# A nanobody against a bacterial ester cyclase

The target is a bacterial ester cyclase, or possibly one domain of it, and the binder is a nanobody of 124 residues.

Target sequence: MMSSSRNAEIVRDYHERVWVLDDLTAIDEHWSPSASVAVTGFDSSTLDAIRADAERYRGAFIDVDAQILDIIAEGDKVALHWRTSGRHVGPYGSVGATGRVITMEGMDIFRLADGLIVDCQSLWDGLSVYEQLGVLQYPE

Starting nanobody: QVQLQESGGGLVQPGGSLRLSCAASGFISSFPLLSWVRQAPEKGLEWVSTIRTSDGRTYYKDSVKGRFTVSRDNAKNTLYLQMNSLKPEDAAQYYCARRTKRLIDGRRERVWLRGQGTQVTVSS

The two are predicted to dock like this:
């Protein structure tokens, strides 16, 4: 049985390898092949969708500063509070490069079994991102 | 443009140590991440180590972990790589580098922007 501090190390290594080091092989190393991801407002996704999201971010942003603000492990779960900044230099969804520095902040809850991530629930402030990109209109 | 210049390479016996330096013409703190990469003959560039300039957190390739230490001195505007317990497989041209995007054949590609390098040779 893996300790919760070991689980926190696994999540930290995954996050830093993907978001700091541009090492997407960490996804295959740390995630169960059958793992699921839930993002607020979207249906559960497969591991291929996790890869695609990481590649989309890496394609759109440069000068990335990905920080772990807090990491808390209890039992088989790890909560991760993250903040990532980058300069928007490529397409991000339907939004073409703006040149703006964008800061994303969010929280993920991972569940691990046998040293592998088996699911993740993610919540992040998408409204703030669209506002920073300059594409959000507020009602009067 | 910021220029990067590596120094401190040389010939060392297996188990020996070297300290590499990277001088920058601009502020190294202006880049969120600075890295050491290396290239052995007939091989591509291999990532070795990275430091985050904002808080000094460091990252290492598994094969050098515990033997190499990356650091920086913002006052001297210099990035360092302390290499201990050197092995023949560490012999390479070493570069300090950062990631950038460059247009290649109509596509934006992530590439290493680096200096001229400094040679590390490990032989008995």
């Amino acid at each position: 049985m893996m300790s919760s501090s070991r689980n926190a190390e696994i999540v930290r290594d995954y996050h830093e390898r993907v978001w700091v080091l541009d090492d997407l092989t960490a996804i295959d190393e740390h995630w169960s092949p059958s793992a699921s991801v839930a993002v607020t407002g979207f249906d559960s996704s497969t591991l291929d969708a996790i890869r695609a999201d990481a590649e989309r971010y890496r394609g759109a942003f440069i000068d990335v500063d990905a920080q772990i603000l807090d990491i808390i492990a209890e039992g088989d779960k790890v909560a991760l509070h993250w903040r990532t900044s980058g300069r928007h230099v490529g397409p991000y969804g339907s939004v073409g490069a703006t040149g703006r520095v964008i800061t994303m902040e969010g929280m993920d809850i991972f569940r691990l079994a046998d040293g592998l991530i088996v699911d993740c629930q993610s919540l992040w402030d998408g409204l703030s991102v669209y506002e920073q990109l300059g594409v959000l209109q507020y009602p009067e | 443009q910021v220029q990067l210049q590596e120094s401190g390479g040389g010939l060392v016996q297996p188990g020996g140590s070297l300290r590499l330096s990277c001088a920058a013409s601009g502020f190294i703190s202006s880049f969120p991440l600075l890295s050491w990469v290396r290239q052995a003959p007939e091989k591509g560039l291999e990532w070795v180590s990275t430091i985050r300039t904002s808080d000094g957190r460091t990252y290492y390739k598994d094969s050098v972990k515990g033997r190499f230490t990356v650091s920086r001195d913002n006052a001297k505007n210099t990035l360092y790589l302390q290499m201990n317990s050197l092995k023949p497989e560490d012999a390479a041209q070493y570069y300090c580098a950062r990631r950038t995007k460059r247009l290649i054949d109509g596509r934006r590609e992530r590439v290493w922007l680096r200096g001229q390098g400094t040679q590390v040779t490990v032989s008995s």

The target's site combines helical residues (R12, E16, V20, L21, R58, G59), a strand (D65 to Q67) and loops (D22, F61 to V64, V89 to P91). Numbering is sequential along each chain and follows no antibody scheme. All structures and binding outcomes here are computed, not measured.

Initially, binder L33, W47, T50 and Y59 cover the target's hydrophobic V20 and L21, while binder R57 and R110 pair with target E16 and D22, respectively. Each round makes one substitution in the current lead, the best design so far.

## Round 1: S54H

Next to the starting design, the S54H variant is predicted to bind worse. S54, in CDR2, only grazes target D65 and Q67. The variant cannot be placed reliably, so the cause remains open, and serine stays.

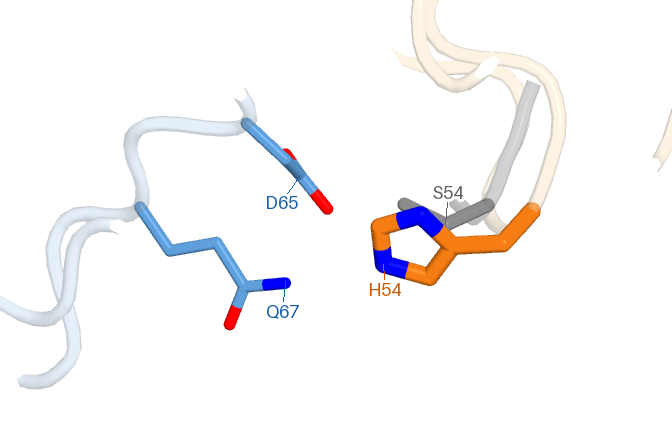
S54H near target D65 and Q67, with the old side chain gray, the new one orange and target residues blue. Each close-up shows one of several predicted models, with close polar atoms joined by dashes; a bond that most other predictions lack is treated as absent in the text.

## Round 2: T50R

T50R appears highly detrimental to predicted binding. T50, in CDR2, rests against target L21. No dependable model of the variant emerges, but a long, charged side chain plausibly suits this hydrophobic contact poorly.

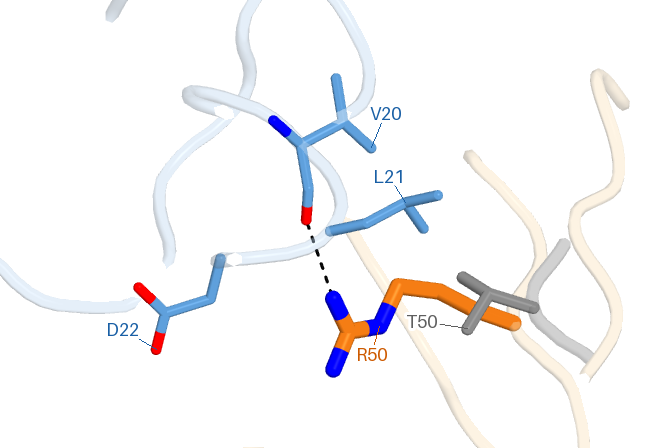
T50R with target V20, L21 and D22.

## Round 3: R52Y

In the prediction, the R52Y variant seems to bind far less strongly than the current lead. R52, in CDR2, hydrogen-bonds to the backbone of target A66. Tyrosine may be unable to reproduce that bond to the strand, although the variant's placement is uncertain.

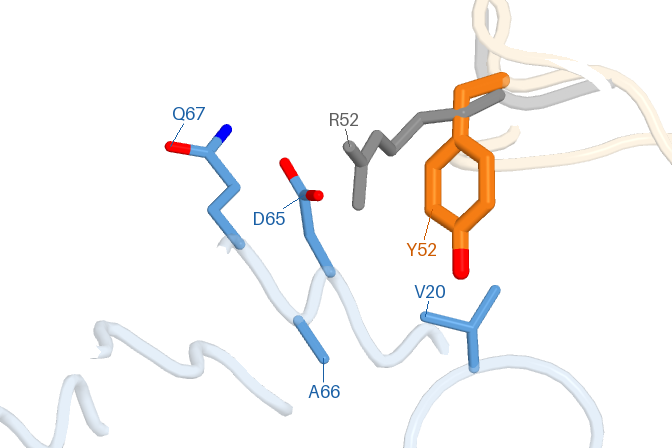
R52Y, laid onto the earlier design's pose, with target V20, D65, A66 and Q67.

## Round 4: K101N

The K101N variant's predicted affinity is much higher than that of the current lead. K101, in CDR3, hydrogen-bonds to the backbone of target G59 and lies against I62 and V89. Asparagine keeps the I62 contact and bonds to the backbone of R58 instead, suggesting that a short, neutral amide fits this helix end well. Binder R110 also gains packing against target D22 and a salt bridge to E55. K101N is carried forward.

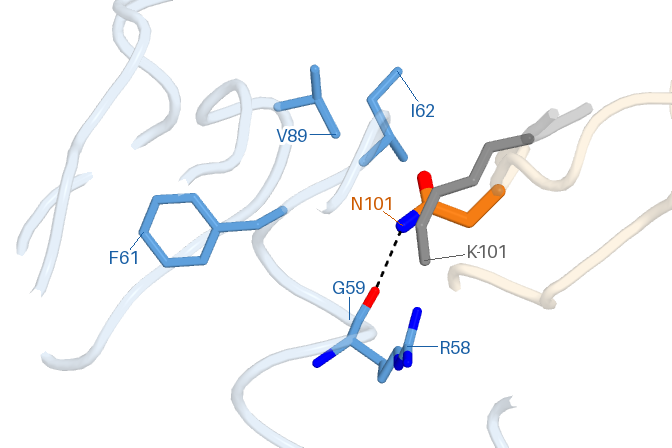
K101N with target R58, G59, F61, I62 and V89.

## Round 5: R108V

Next to the current lead, the R108V variant is predicted to bind worse. R108, in CDR3, touches target V89 and hydrogen-bonds to its backbone, whereas valine meets target G59. Binder R110 also loses its bridge to target E55. Which change matters, if any, is unclear, and arginine stays.

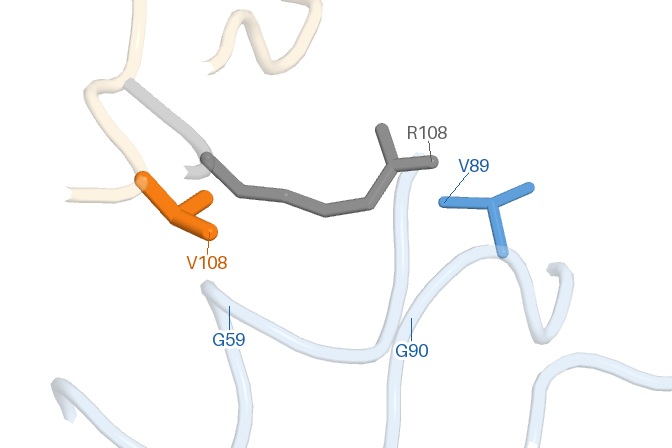
R108V with target G59, V89 and G90.

## Round 6: R99K

R99K appears beneficial to predicted binding. Lysine preserves this CDR3 position's salt bridge to target D22 and adds a hydrogen bond to the L21 backbone. Binder R108 now touches target G59, and binder R110 gives up target E55 while bonding to the backbones of R58 and F61. The smaller charged group may let the loop settle against the target's main chain. R99K joins K101N in the current lead.

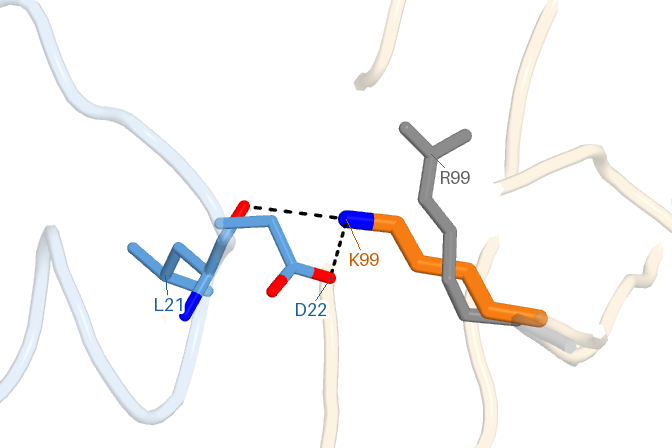
R99K with target L21 and D22.

## Round 7: N101D

The N101D variant is predicted to bind far less strongly than the current lead. In the lead, N101 hydrogen-bonds to the backbones of both target R58 and G59; aspartate merely brushes I62 and V89. Its carboxylate cannot donate hydrogen bonds, which probably explains why similar size is insufficient. Binder Y59 and K99 also lose their bonds to target E16 and L21.

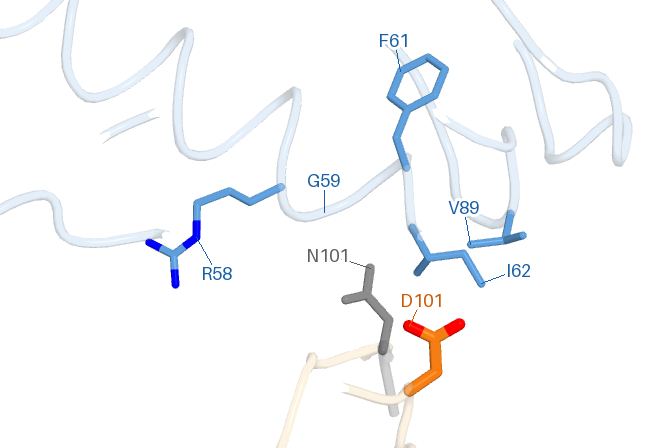
N101D with target R58, G59, F61, I62 and V89.

## Round 8: R57Y

The R57Y variant's computed affinity is lower than that of the current lead. R57, in CDR2, forms a salt bridge with target E16 despite the nearby positive charge of target R12. Tyrosine scarcely reaches either, and binder T50 and Y59 lose interactions too. The bridge seems worth more than relief from the repulsion.

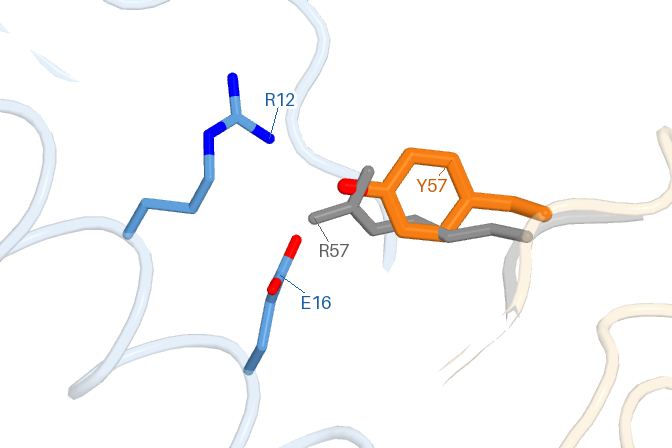
R57Y with target R12 and E16.

## Round 9: R98F

Next to the current lead, the R98F variant is predicted to bind far worse. R98, in CDR3, makes a salt bridge to target D63. Phenylalanine has no charge to offer, a likely cause, though the variant's binding geometry is unresolved.

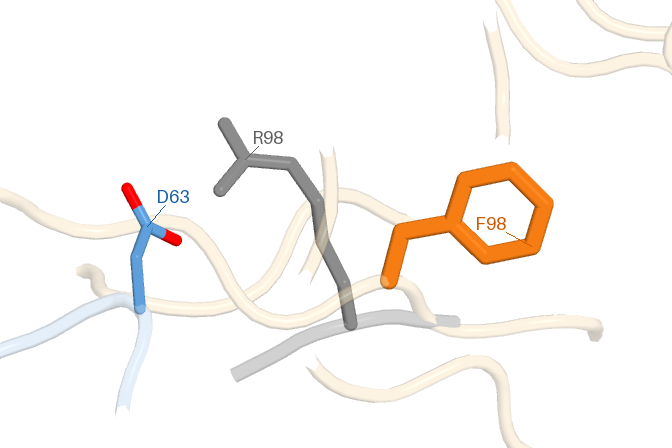
R98F, laid onto the earlier design's pose, with target D63.

## Round 10: R108Y

R108Y appears inconsequential for predicted binding. In the current lead, R108 lies against target G59 and G90. Tyrosine keeps these contacts and reaches P91 without benefit, suggesting that neither charge nor extra packing counts for much here. The substitution is not adopted.

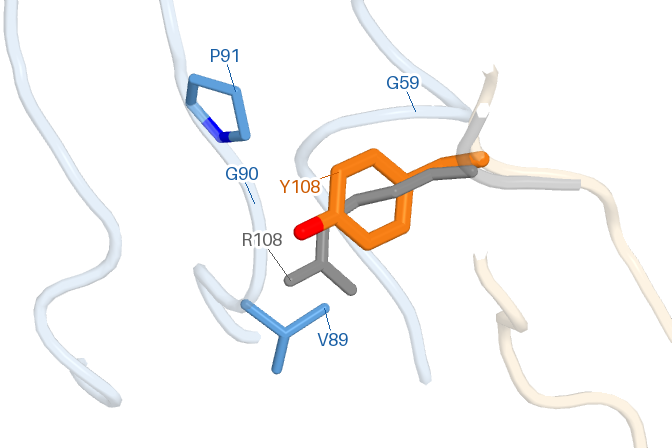
R108Y with target G59, V89, G90 and P91.

## Round 11: N101W

As modelled, the N101W variant seems to bind far less strongly than the current lead. Tryptophan spreads over target I62, V89 and G90 but forfeits asparagine's backbone bonds to R58 and G59. Binder Y59 and K99 again lose hydrogen bonds. Hydrophobic bulk apparently cannot replace the amide's polar fit.

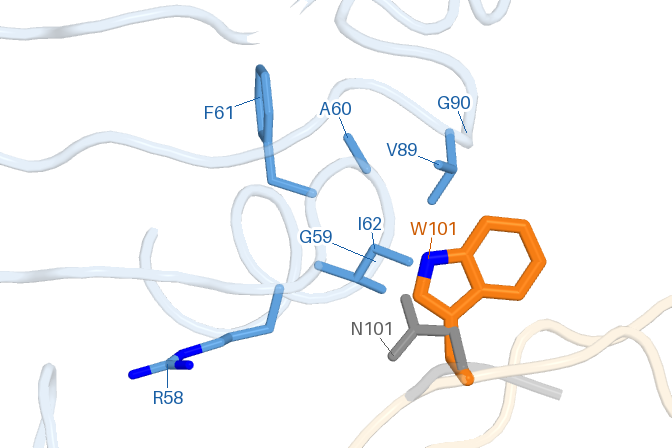
N101W with target R58 to I62, V89 and G90.

## Round 12: P32T

The P32T variant's predicted affinity is about the same as that of the current lead. P32, in CDR1, lies along target D63, V64 and D65. Threonine does likewise and bonds to the D63 backbone, while binder R52 and S54 gain polar contacts with target D65. The cost of stripping water from these groups may cancel the gain. Proline stays.

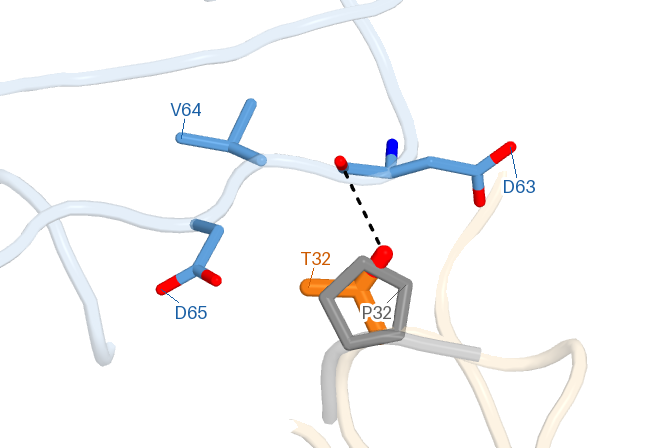
P32T with target D63, V64 and D65.

## Round 13: R108Q

Next to the current lead, the R108Q variant is expected to bind about equally well. Glutamine touches target G59 and G90 just as arginine does, so the charge again looks dispensable. Binder N101 loses its bond to target G59 with no evident net cost. The lead is unchanged.

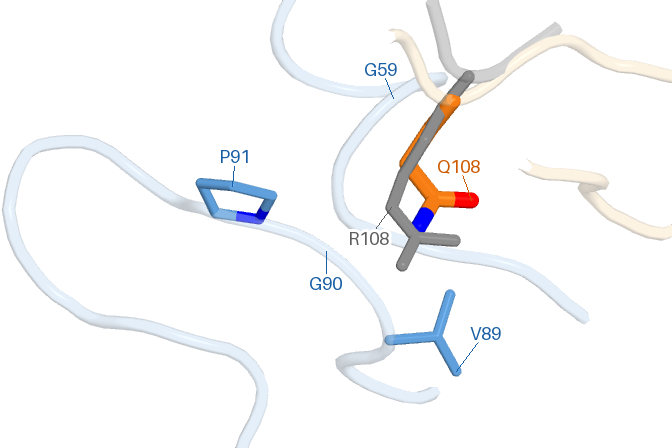
R108Q with target G59, V89, G90 and P91.

## Round 14: R108T

R108T appears to make little difference to predicted binding. The shorter threonine still meets target G59 but no longer reaches G90, which suggests that the G90 contact contributes little. Arginine is retained.

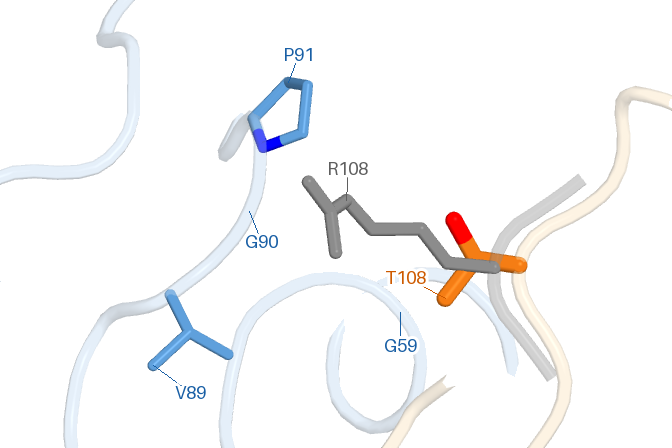
R108T with target G59, V89, G90 and P91.

## Round 15: R110V

The calculation suggests that the R110V variant binds less strongly than the current lead. R110, in CDR3, pairs with target D22 and hydrogen-bonds to the backbones of R58 and F61. Valine keeps only the packing against R58. Those polar bonds probably outweigh the repulsion between the two arginines.

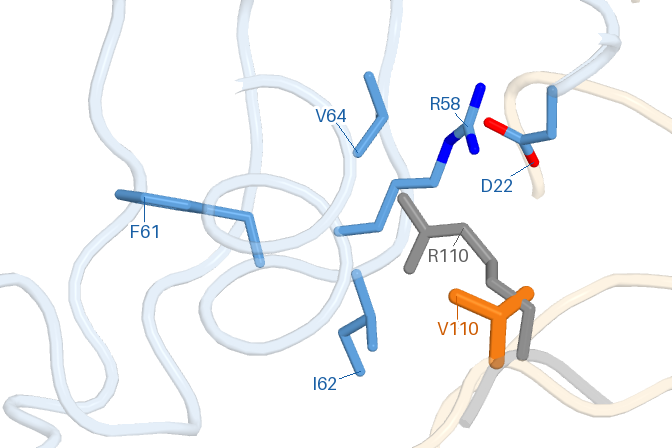
R110V with target D22, R58, F61, I62 and V64.

## Round 16: P32Y

The P32Y variant's computed affinity is much lower than that of the current lead. Tyrosine keeps proline's contacts with target D63 and D65 but loses V64, and binder Y59 loses its bond to target E16. Since threonine is tolerated, the ring may simply be too large to sit closely here.

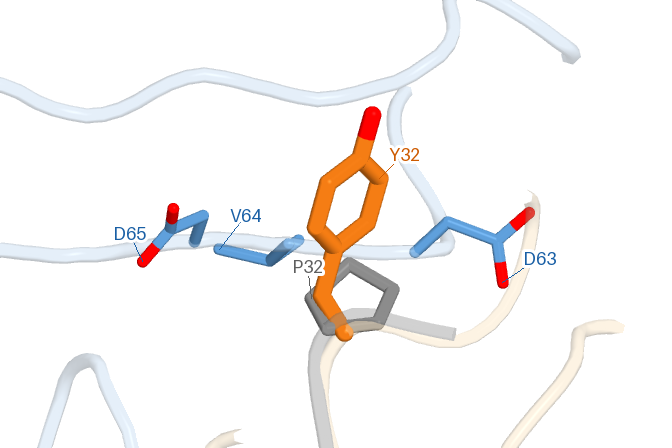
P32Y with target D63, V64 and D65.

## Round 17: R108K

Next to the current lead, the R108K variant is predicted to bind worse. Lysine leaves target G59 and G90 to bond with the V89 backbone. Binder Y59, K99 and R110 lose hydrogen bonds to target E16, L21 and R58, respectively. With the charge conserved, the penalty may come from these disturbances elsewhere.

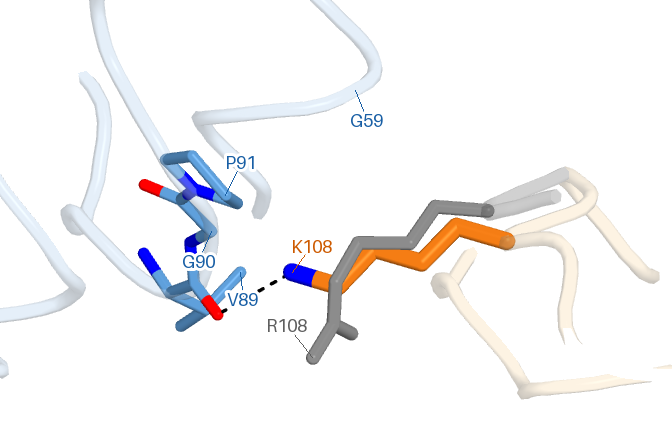
R108K with target G59, V89, G90 and P91.

## Round 18: T100Y

T100Y appears detrimental to predicted binding. Both threonine and tyrosine at this CDR3 position make only glancing contact with target I62. The effect may be indirect, because the neighbouring binder K99 loses its bond to the backbone of target L21.

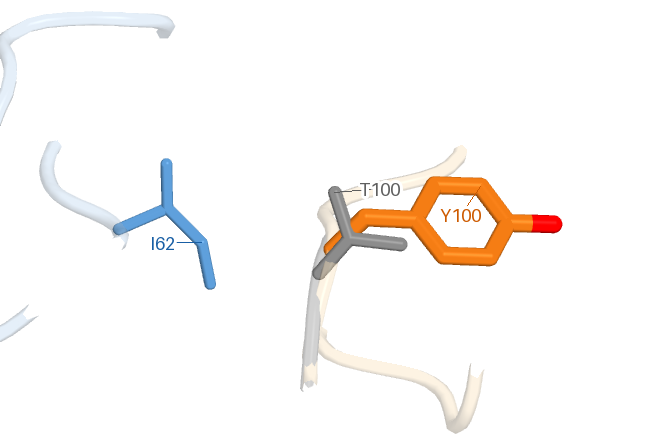
T100Y with target I62.

## The final design: K101N and R99K

The best design carries K101N and R99K. It is predicted to bind far better than the starting nanobody, and its interface is modelled with confidence.

Final nanobody: QVQLQESGGGLVQPGGSLRLSCAASGFISSFPLLSWVRQAPEKGLEWVSTIRTSDGRTYYKDSVKGRFTVSRDNAKNTLYLQMNSLKPEDAAQYYCARKTNRLIDGRRERVWLRGQGTQVTVSS

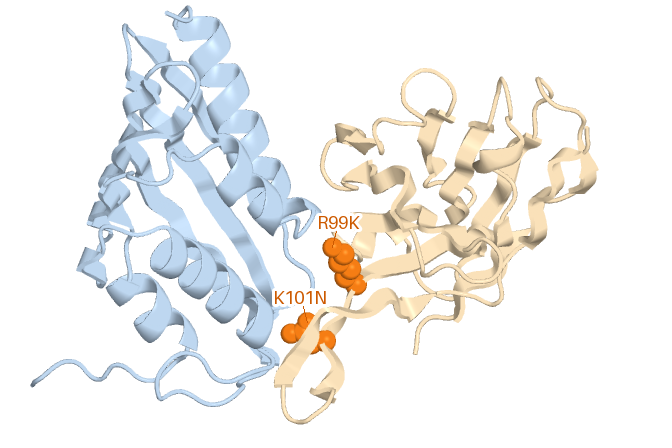
The final complex, with the target pale blue, the binder pale orange and the side chains changed by K101N and R99K as orange spheres.

## What this target wants from a binder

The predictions favor positive side chains facing the target's acidic residues: binder R57 at E16, R98 at D63, and K99 and R110 at D22. They also favor hydrogen bonds to the target's backbone, supplied by binder R52, K99, N101 and R110. Lysine is preferred to arginine at position 99, and a small neutral amide is by far the best choice tried at 101.

Binder L33, W47, T50 and Y59 cover the target's V20 and L21, although only T50 is tested by substitution. Binder position 32 suits a compact residue such as proline or threonine. Position 108 accepts arginine, tyrosine, glutamine or threonine, but lysine fares worse, as does valine in an earlier lead.

The predictions argue against charge or bulk at binder position 101, arginine at 50, uncharged replacements for the salt-bridging residues, and aromatic rings at 32, 52, 54 or 100. An added contact is no guarantee of improvement, especially when existing hydrogen bonds are lost along the way.